# Side-chain swaps in a nanobody against a DUF5615 domain-containing protein

Target, a DUF5615 domain-containing protein from Betaproteobacteria: MAALLLDENLPRSTADALARAGHDVLHIAQAEAAAEDRRVLALARASGRVLVTFDADFGDLVYRRGEPVPPAILYLRLHPIDGAVAAALVLQALDEPVQGQFVVCTREGLRRRALPPQP

Starting nanobody (both chains numbered sequentially): QVQLQESGGGLVMTGGSLRLSCAVSGRTSNTIEFAWFRQAPGKEREFVSGMVSSNDGTYSADSVKDRFTISRDKTKNTVYLQMNSLKPEDTAVYYCAAMGGTRYTRDNPDPGITYWGQGTQVTVSS

Structure prediction before any mutation:
């Protein structure tokens, strides 16, 4: 069981499927004012939740810009977007501990990389 | 429903300090974050500082980091923004928000709605 934060771009069907699988799912509301990536990252970190996102920019924030990291980031590279496939990729990533990882999730497979160490 | 009322805005000199207050009333069980946003004339509303409602963890935009601090007094149901070392660029209408999110459970999603205050004007003069 993991505590997950899904950014506003993930389908509700993905959130539903992950919750049905027994995870603690929080989904950022789509009607929010501009959801800056730094704000989303900070919310995931401060709430102790694994960030699930379609947005590649989170990698830039943590590796190049040095932003403090959440417990893990699951970056879904999924084209076209499919809510059931997105859920399946997240579940596949969670089959192993994700703490401290940036996981790139695609239909082709998973690639895992250590997040930057925290001071 | 959540209702938010900001106060404490006004005119202040460059380098000065100001504390904004946001009185929170109503049911906040679906609020995931309390936040301050600001909007300068002709610009889009931008994030300033946020606080996780469940554990009071805080974070701020780079432009105000080290100068602004969000805090909360649960006994008064009030969220604060302490603004120090104010600059003319900080001139804006400041909004308090109770940010909603959807908490999913196995049986039912728990919907969240975002609520906004009316805003309070902060003007920083040279």

All structures and binding effects described here come from computation, not from measurement.

## I32R+Y59V

In the I32R+Y59V variant, the predicted bond with the target is far weaker than in the parent, here the starting design. The parent's Ile32 (CDR1) rests on target Leu26, and its Tyr59 (CDR2) covers Ala42, Leu43 and Ala46 on a target helix. The candidate cannot be placed reliably. Adding charge at one nonpolar contact and removing bulk from another could each be costly.

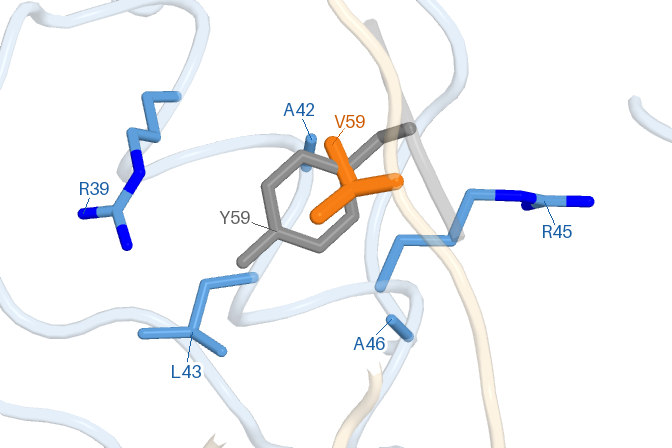
Y59V near target Ala42, Leu43 and Ala46, with the old side chain gray, the new one orange and target residues blue. Here and below, any dashes link polar atoms that lie close in one sampled model; the text counts only contacts that most of the models share.

## N55I+G100D

The predicted affinity conferred by N55I+G100D trails that of the parent. Binder Asn55 (CDR2) hydrogen-bonds to the backbone of target Ala46, which an isoleucine side chain cannot do. Gly100 (CDR3) grazes target Ala29, where aspartate may not fit. Without a dependable pose, both explanations remain inferences.

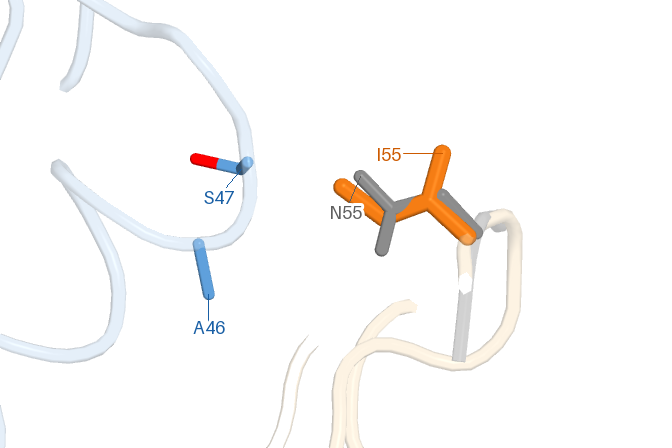
N55I, overlaid on the parent's pose, near target Ala46 and Ser47.

## Y59F+T114N

With Y59F+T114N, the computed affinity for the target rises, and both swaps are carried forward. Binder Phe59 keeps the contacts with target Ala42, Leu43 and Ala46, a nonpolar patch that may suit a ring without a hydroxyl. In CDR3, Thr114 brushes target Glu32, whereas Asn114 brushes Ala29 and Ala31. The gain comes despite a lost hydrogen bond from binder Tyr104 to target Arg12.

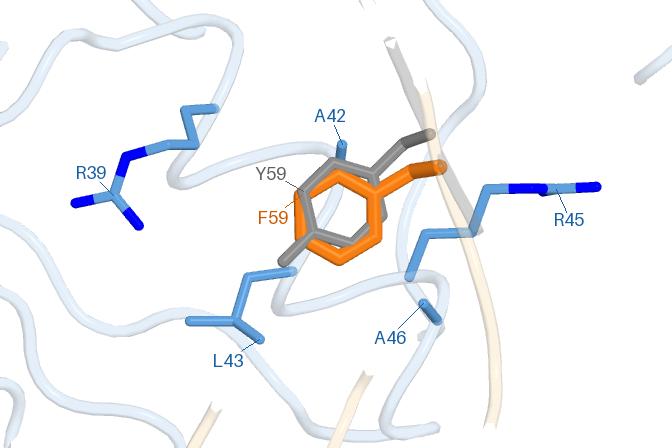
Y59F beside target Ala42, Leu43 and Ala46.

## R106P+N108G

The model indicates improved binding for R106P+N108G, which becomes the parent. Neither CDR3 position contacts the target steadily, before or after. The framework, however, gains contacts: binder Phe37 exchanges target Arg39 for Ala33, binder Arg45 pairs backbones with target Ala34, and binder Asp62 forms a salt bridge with target Arg38. Binder Phe59 loses target Ala46. Proline and glycine may act indirectly by reshaping the loop.

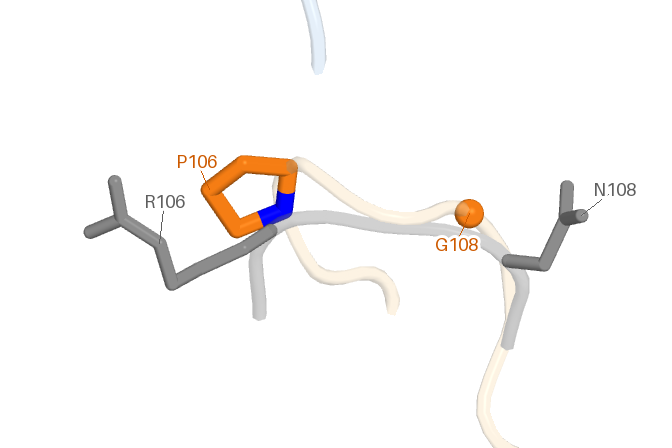
R106P+N108G, with no target residue close enough to be drawn.

## M99Q+T102H

M99Q+T102H is a large predicted loss for binding. In the parent's CDR3, Met99 lies against target Ala31 and Arg39, and Thr102 pairs backbones with target His27. The pose now shifts. Gln99 moves to target Leu26, while His102 meets Ala15, Asp16 and Val25, hydrogen-bonding to the last two. Binder Phe37 and Arg45 lose target Ala33 and Ala34. The new contacts apparently do not make up for the displacement.

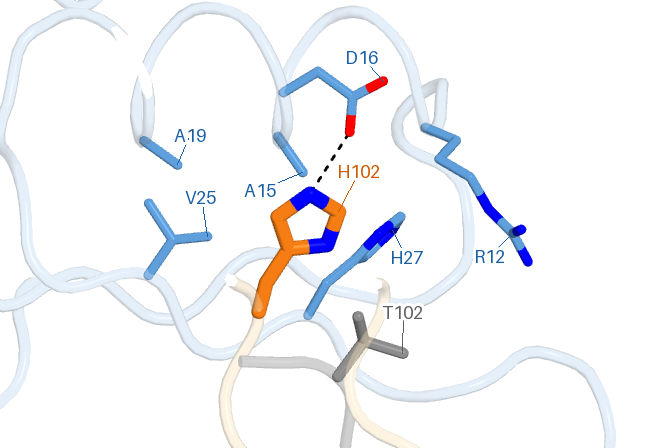
T102H near target Ala15, Asp16, Val25 and His27.

## V52I+R103Q

The V52I+R103Q candidate is predicted to bind much less strongly than the parent. In CDR2, Val52 touches target Ala46 and Ser47, whereas the larger Ile52 touches Leu43 and Ala46. In CDR3, Arg103 lies on target Leu26, close to the like-charged Arg49. Gln103 removes that repulsion and hydrogen-bonds to target Asp24 and Val25, but leaves Leu26. Binder Ile32, Arg45 and Met99 also lose contacts, so the new polar bonds may come at the expense of overall fit.

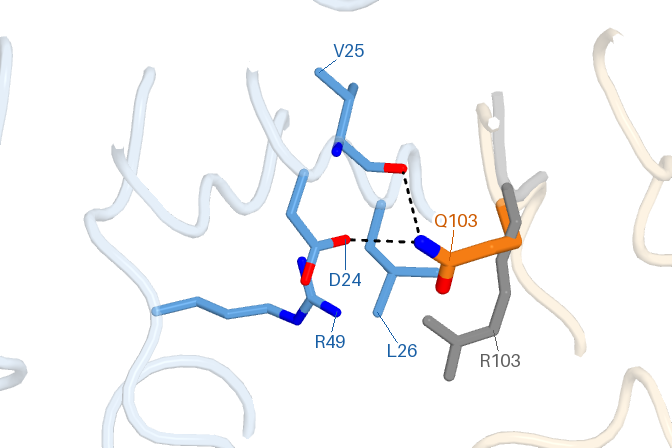
R103Q near target Asp24, Val25, Leu26 and Arg49.

## V52A+Y104F

In the V52A+Y104F variant, the modelled bond with the target is far weaker than in the parent, and no reliable pose emerges. The parent's Tyr104 (CDR3) sits against target Ala15, Asp16, Ala19 and Val25, pairing backbones with Val25. Phenylalanine lacks a hydroxyl that may suit this partly polar site, while binder Ala52 offers less surface to target Ala46 and Ser47. Either could be responsible.

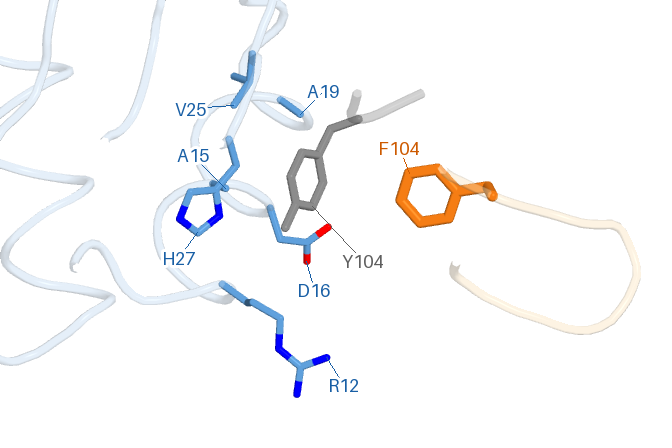
Y104F, overlaid on the parent's pose, near target Ala15, Asp16, Ala19 and Val25.

## F59Y+T102V

The computed affinity conferred by F59Y+T102V falls short of the parent's. Binder Tyr59 keeps target Ala42 and Leu43 but trades Arg39 for Ala46, and Val102 retains the backbone bond to target His27. Binder Ile32, Phe37 and Arg45 lose target Ile28, Ala33 and Ala34, respectively. This fits a preference for Phe59, although removing the Thr102 hydroxyl could matter as much.

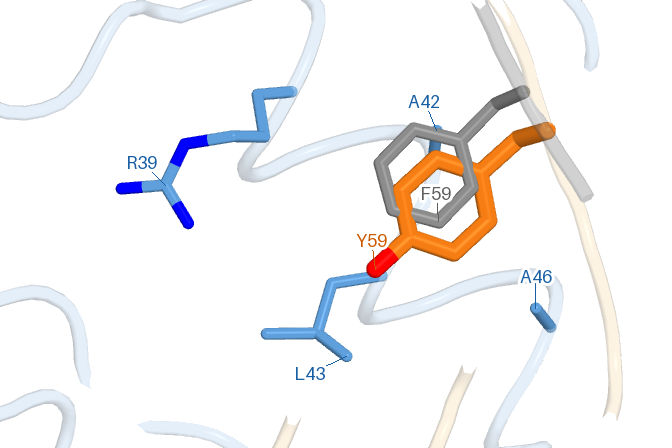
F59Y beside target Arg39, Ala42, Leu43 and Ala46.

## G101A+P106M

With G101A+P106M, the predicted affinity rises, and this candidate becomes the parent. Binder Gly101 (CDR3) only skims target residues 26–29, whereas Ala101 packs against Leu26 and Ile28, its methyl plausibly filling a small hydrophobic space. Unlike Pro106, Met106 reaches the target, with a backbone hydrogen bond to Arg20. Binder Phe59 regains target Ala46, and Ile32 gives up Ile28. Both swaps add contacts, so neither takes sole credit.

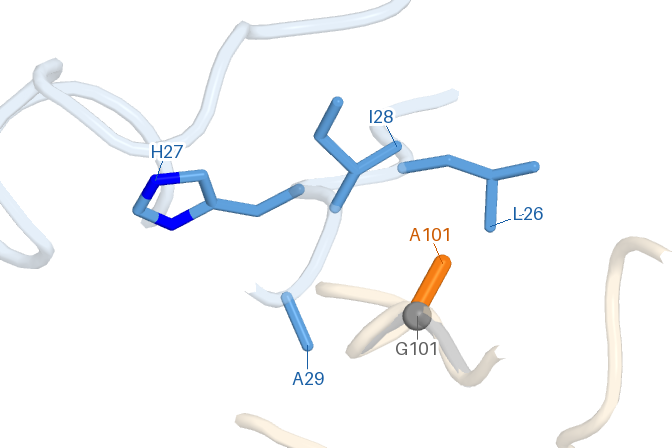
G101A beside target Leu26, His27, Ile28 and Ala29.

## I32L+M99D

The model indicates severely impaired binding for I32L+M99D. The parent's Ile32 bridges target Leu26 and Leu43, and its Met99 lies against target Ala31 and Arg39. The candidate has no trustworthy pose. Leucine branches differently, and aspartate, though opposite in charge to Arg39, lacks methionine's long nonpolar surface. Either change could spoil the packing.

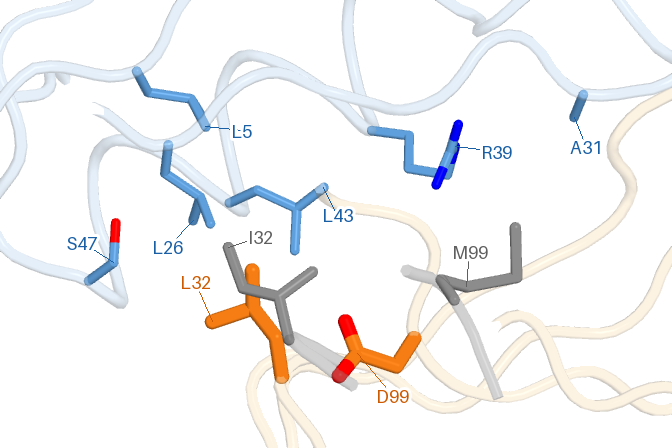
I32L+M99D near target Leu26, Ala31, Arg39 and Leu43.

## V52I+G100F

V52I+G100F is expected to be a large loss for binding, and its pose is uncertain. The parent's Val52 touches target Ala46, and its Gly100 pairs backbones with target Ala29. Both swaps add bulk, and a ring at position 100 may prevent that close backbone approach.

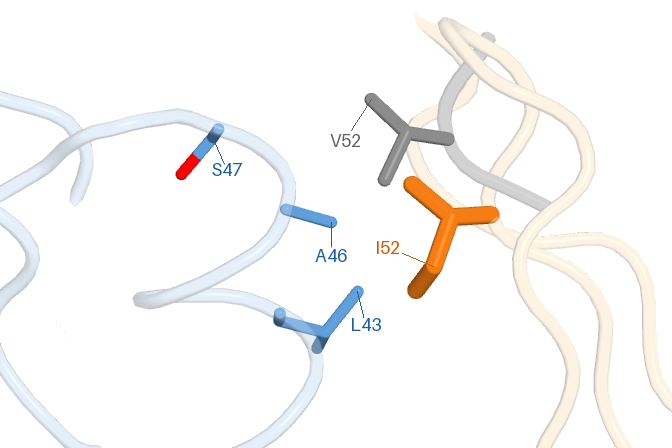
V52I near target Leu43, Ala46 and Ser47.

## N55P+T102I

The N55P+T102I candidate binds far less strongly than the parent in the model. Binder Pro55 loses the hydrogen bond to target Ala46, while Ile102 preserves the backbone bond to target His27. Binder Phe59 slips from target Leu43 and Ala46 toward Arg39, and binder Ile32 leaves target Leu26. Asn55 may help hold CDR2 on the helix, though its role is not isolated.

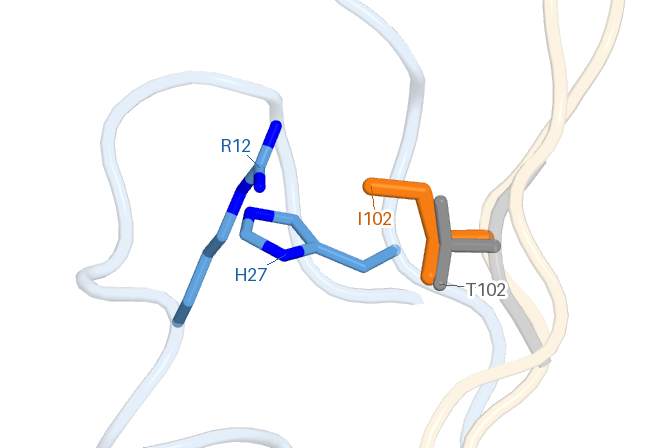
T102I near target Arg12 and His27.

## T105S+G108P

In the T105S+G108P variant, the predicted bond with the target is weaker than in the parent. CDR3 residues Thr105 and Gly108 lightly touch target Ala19 and Asp16, respectively, and their replacements make no stable contact. Binder Met106 loses its bond to target Arg20, although binder Asn114 and Trp116 gain hydrogen bonds to target Glu32. Proline may restrict a loop shape that glycine permits.

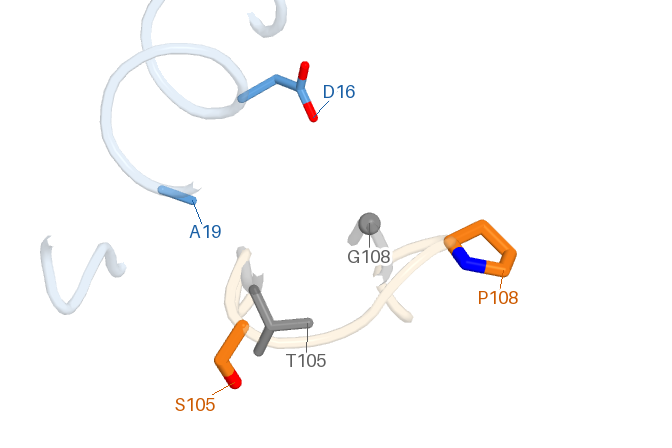
T105S+G108P near target Asp16 and Ala19.

## F59L+R103N

The modelled affinity conferred by F59L+R103N lies far below the parent's. Binder Leu59 leaves target Ala42, Leu43 and Ala46 for Arg38 and Arg39. Binder Asn103 still touches target Leu26 but lacks the salt bridge that Arg103 makes with Asp24 in this parent. Binder Ile32 and Ala101 also lose Leu26, suggesting that the shorter side chains loosen the interface broadly.

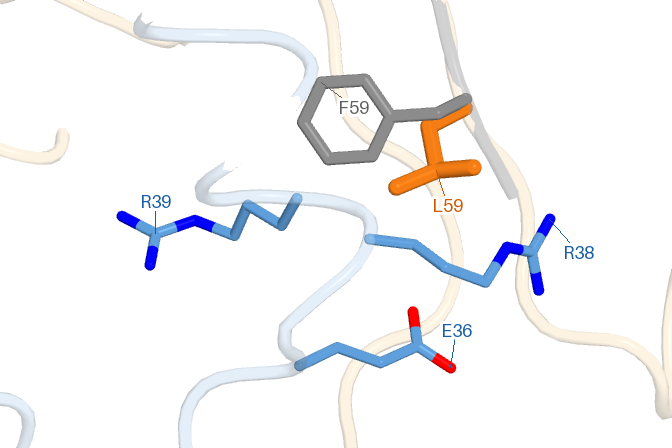
F59L, with the parent overlaid on the new pose, near target Glu36, Arg38 and Arg39.

## R103Y+N114E

With R103Y+N114E, the predicted affinity falls sharply. Binder Tyr103 keeps target Leu26 but cannot form the Asp24 salt bridge. The backbone partner of binder position 114 moves from target Gln30 to Ala31, and binder Ala101 loses target Ile28. Relieving the repulsion from target Arg49 again seems insufficient, although the new Glu114 charge may also contribute.

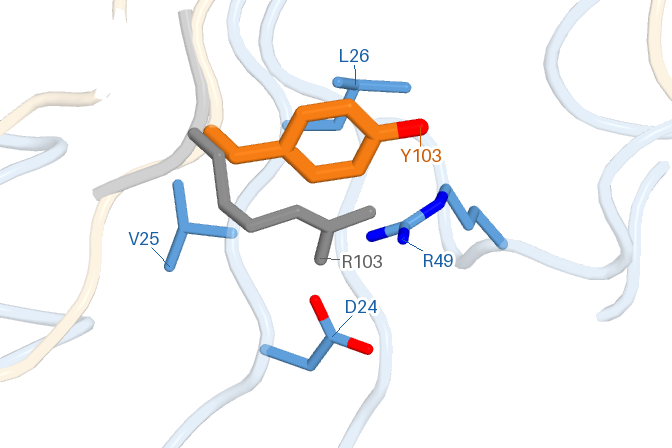
R103Y near target Asp24, Leu26 and Arg49.

## Final design

The best design is the G101A+P106M candidate, which differs from the start by Y59F+G101A+R106M+N108G+T114N. It is predicted to bind far better than the start, and its interface is modelled with confidence.

Final sequence: QVQLQESGGGLVMTGGSLRLSCAVSGRTSNTIEFAWFRQAPGKEREFVSGMVSSNDGTFSADSVKDRFTISRDKTKNTVYLQMNSLKPEDTAVYYCAAMGATRYTMDGPDPGINYWGQGTQVTVSS

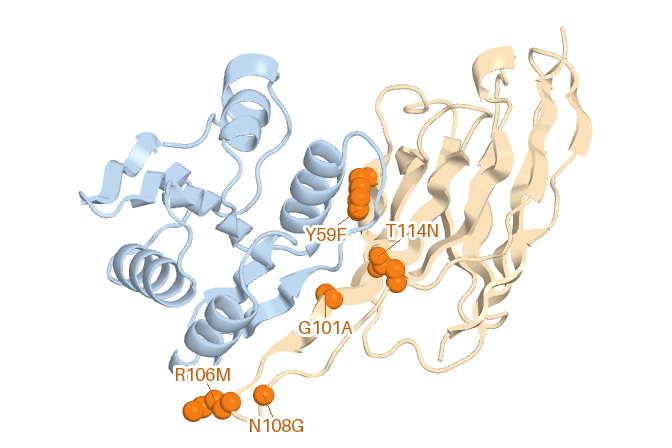
The final complex, with the target pale blue, the binder pale orange and side chains that differ from the start as orange spheres.

## What the predictions favor

Because swaps come in pairs, single-position preferences are inferences. The predictions favor a CDR3 whose residues 100, 102 and 104 pair backbones with target Ala29, His27 and Val25. The preferred side chains are tiny Gly100, small nonpolar Ala101, Thr102, long cationic Arg103 for target Leu26 and Asp24, and aromatic Tyr104 for target Ala15 and Asp16. Further along, the favored loop carries Met106, flexible Gly108 and neutral Asn114.

Target Leu26 and the helix bearing Ala42, Leu43 and Ala46 call for closely fitting hydrophobic residues, namely binder Ile32, Val52 and Phe59, with Asn55 bonding to the Ala46 backbone. Binder Met99 covers target Ala31 and Arg39, acidic binder Glu33 and Asp62 pair with target Arg39 and Arg38, and framework Phe37 and Arg45 hold the target loop at Ala33 and Ala34.

Candidates fare worse in the predictions when they replace binder Ile32, Asn55, Gly100, Thr102 or Arg103, resize Val52, make position 99 polar, or remove the ring at position 59.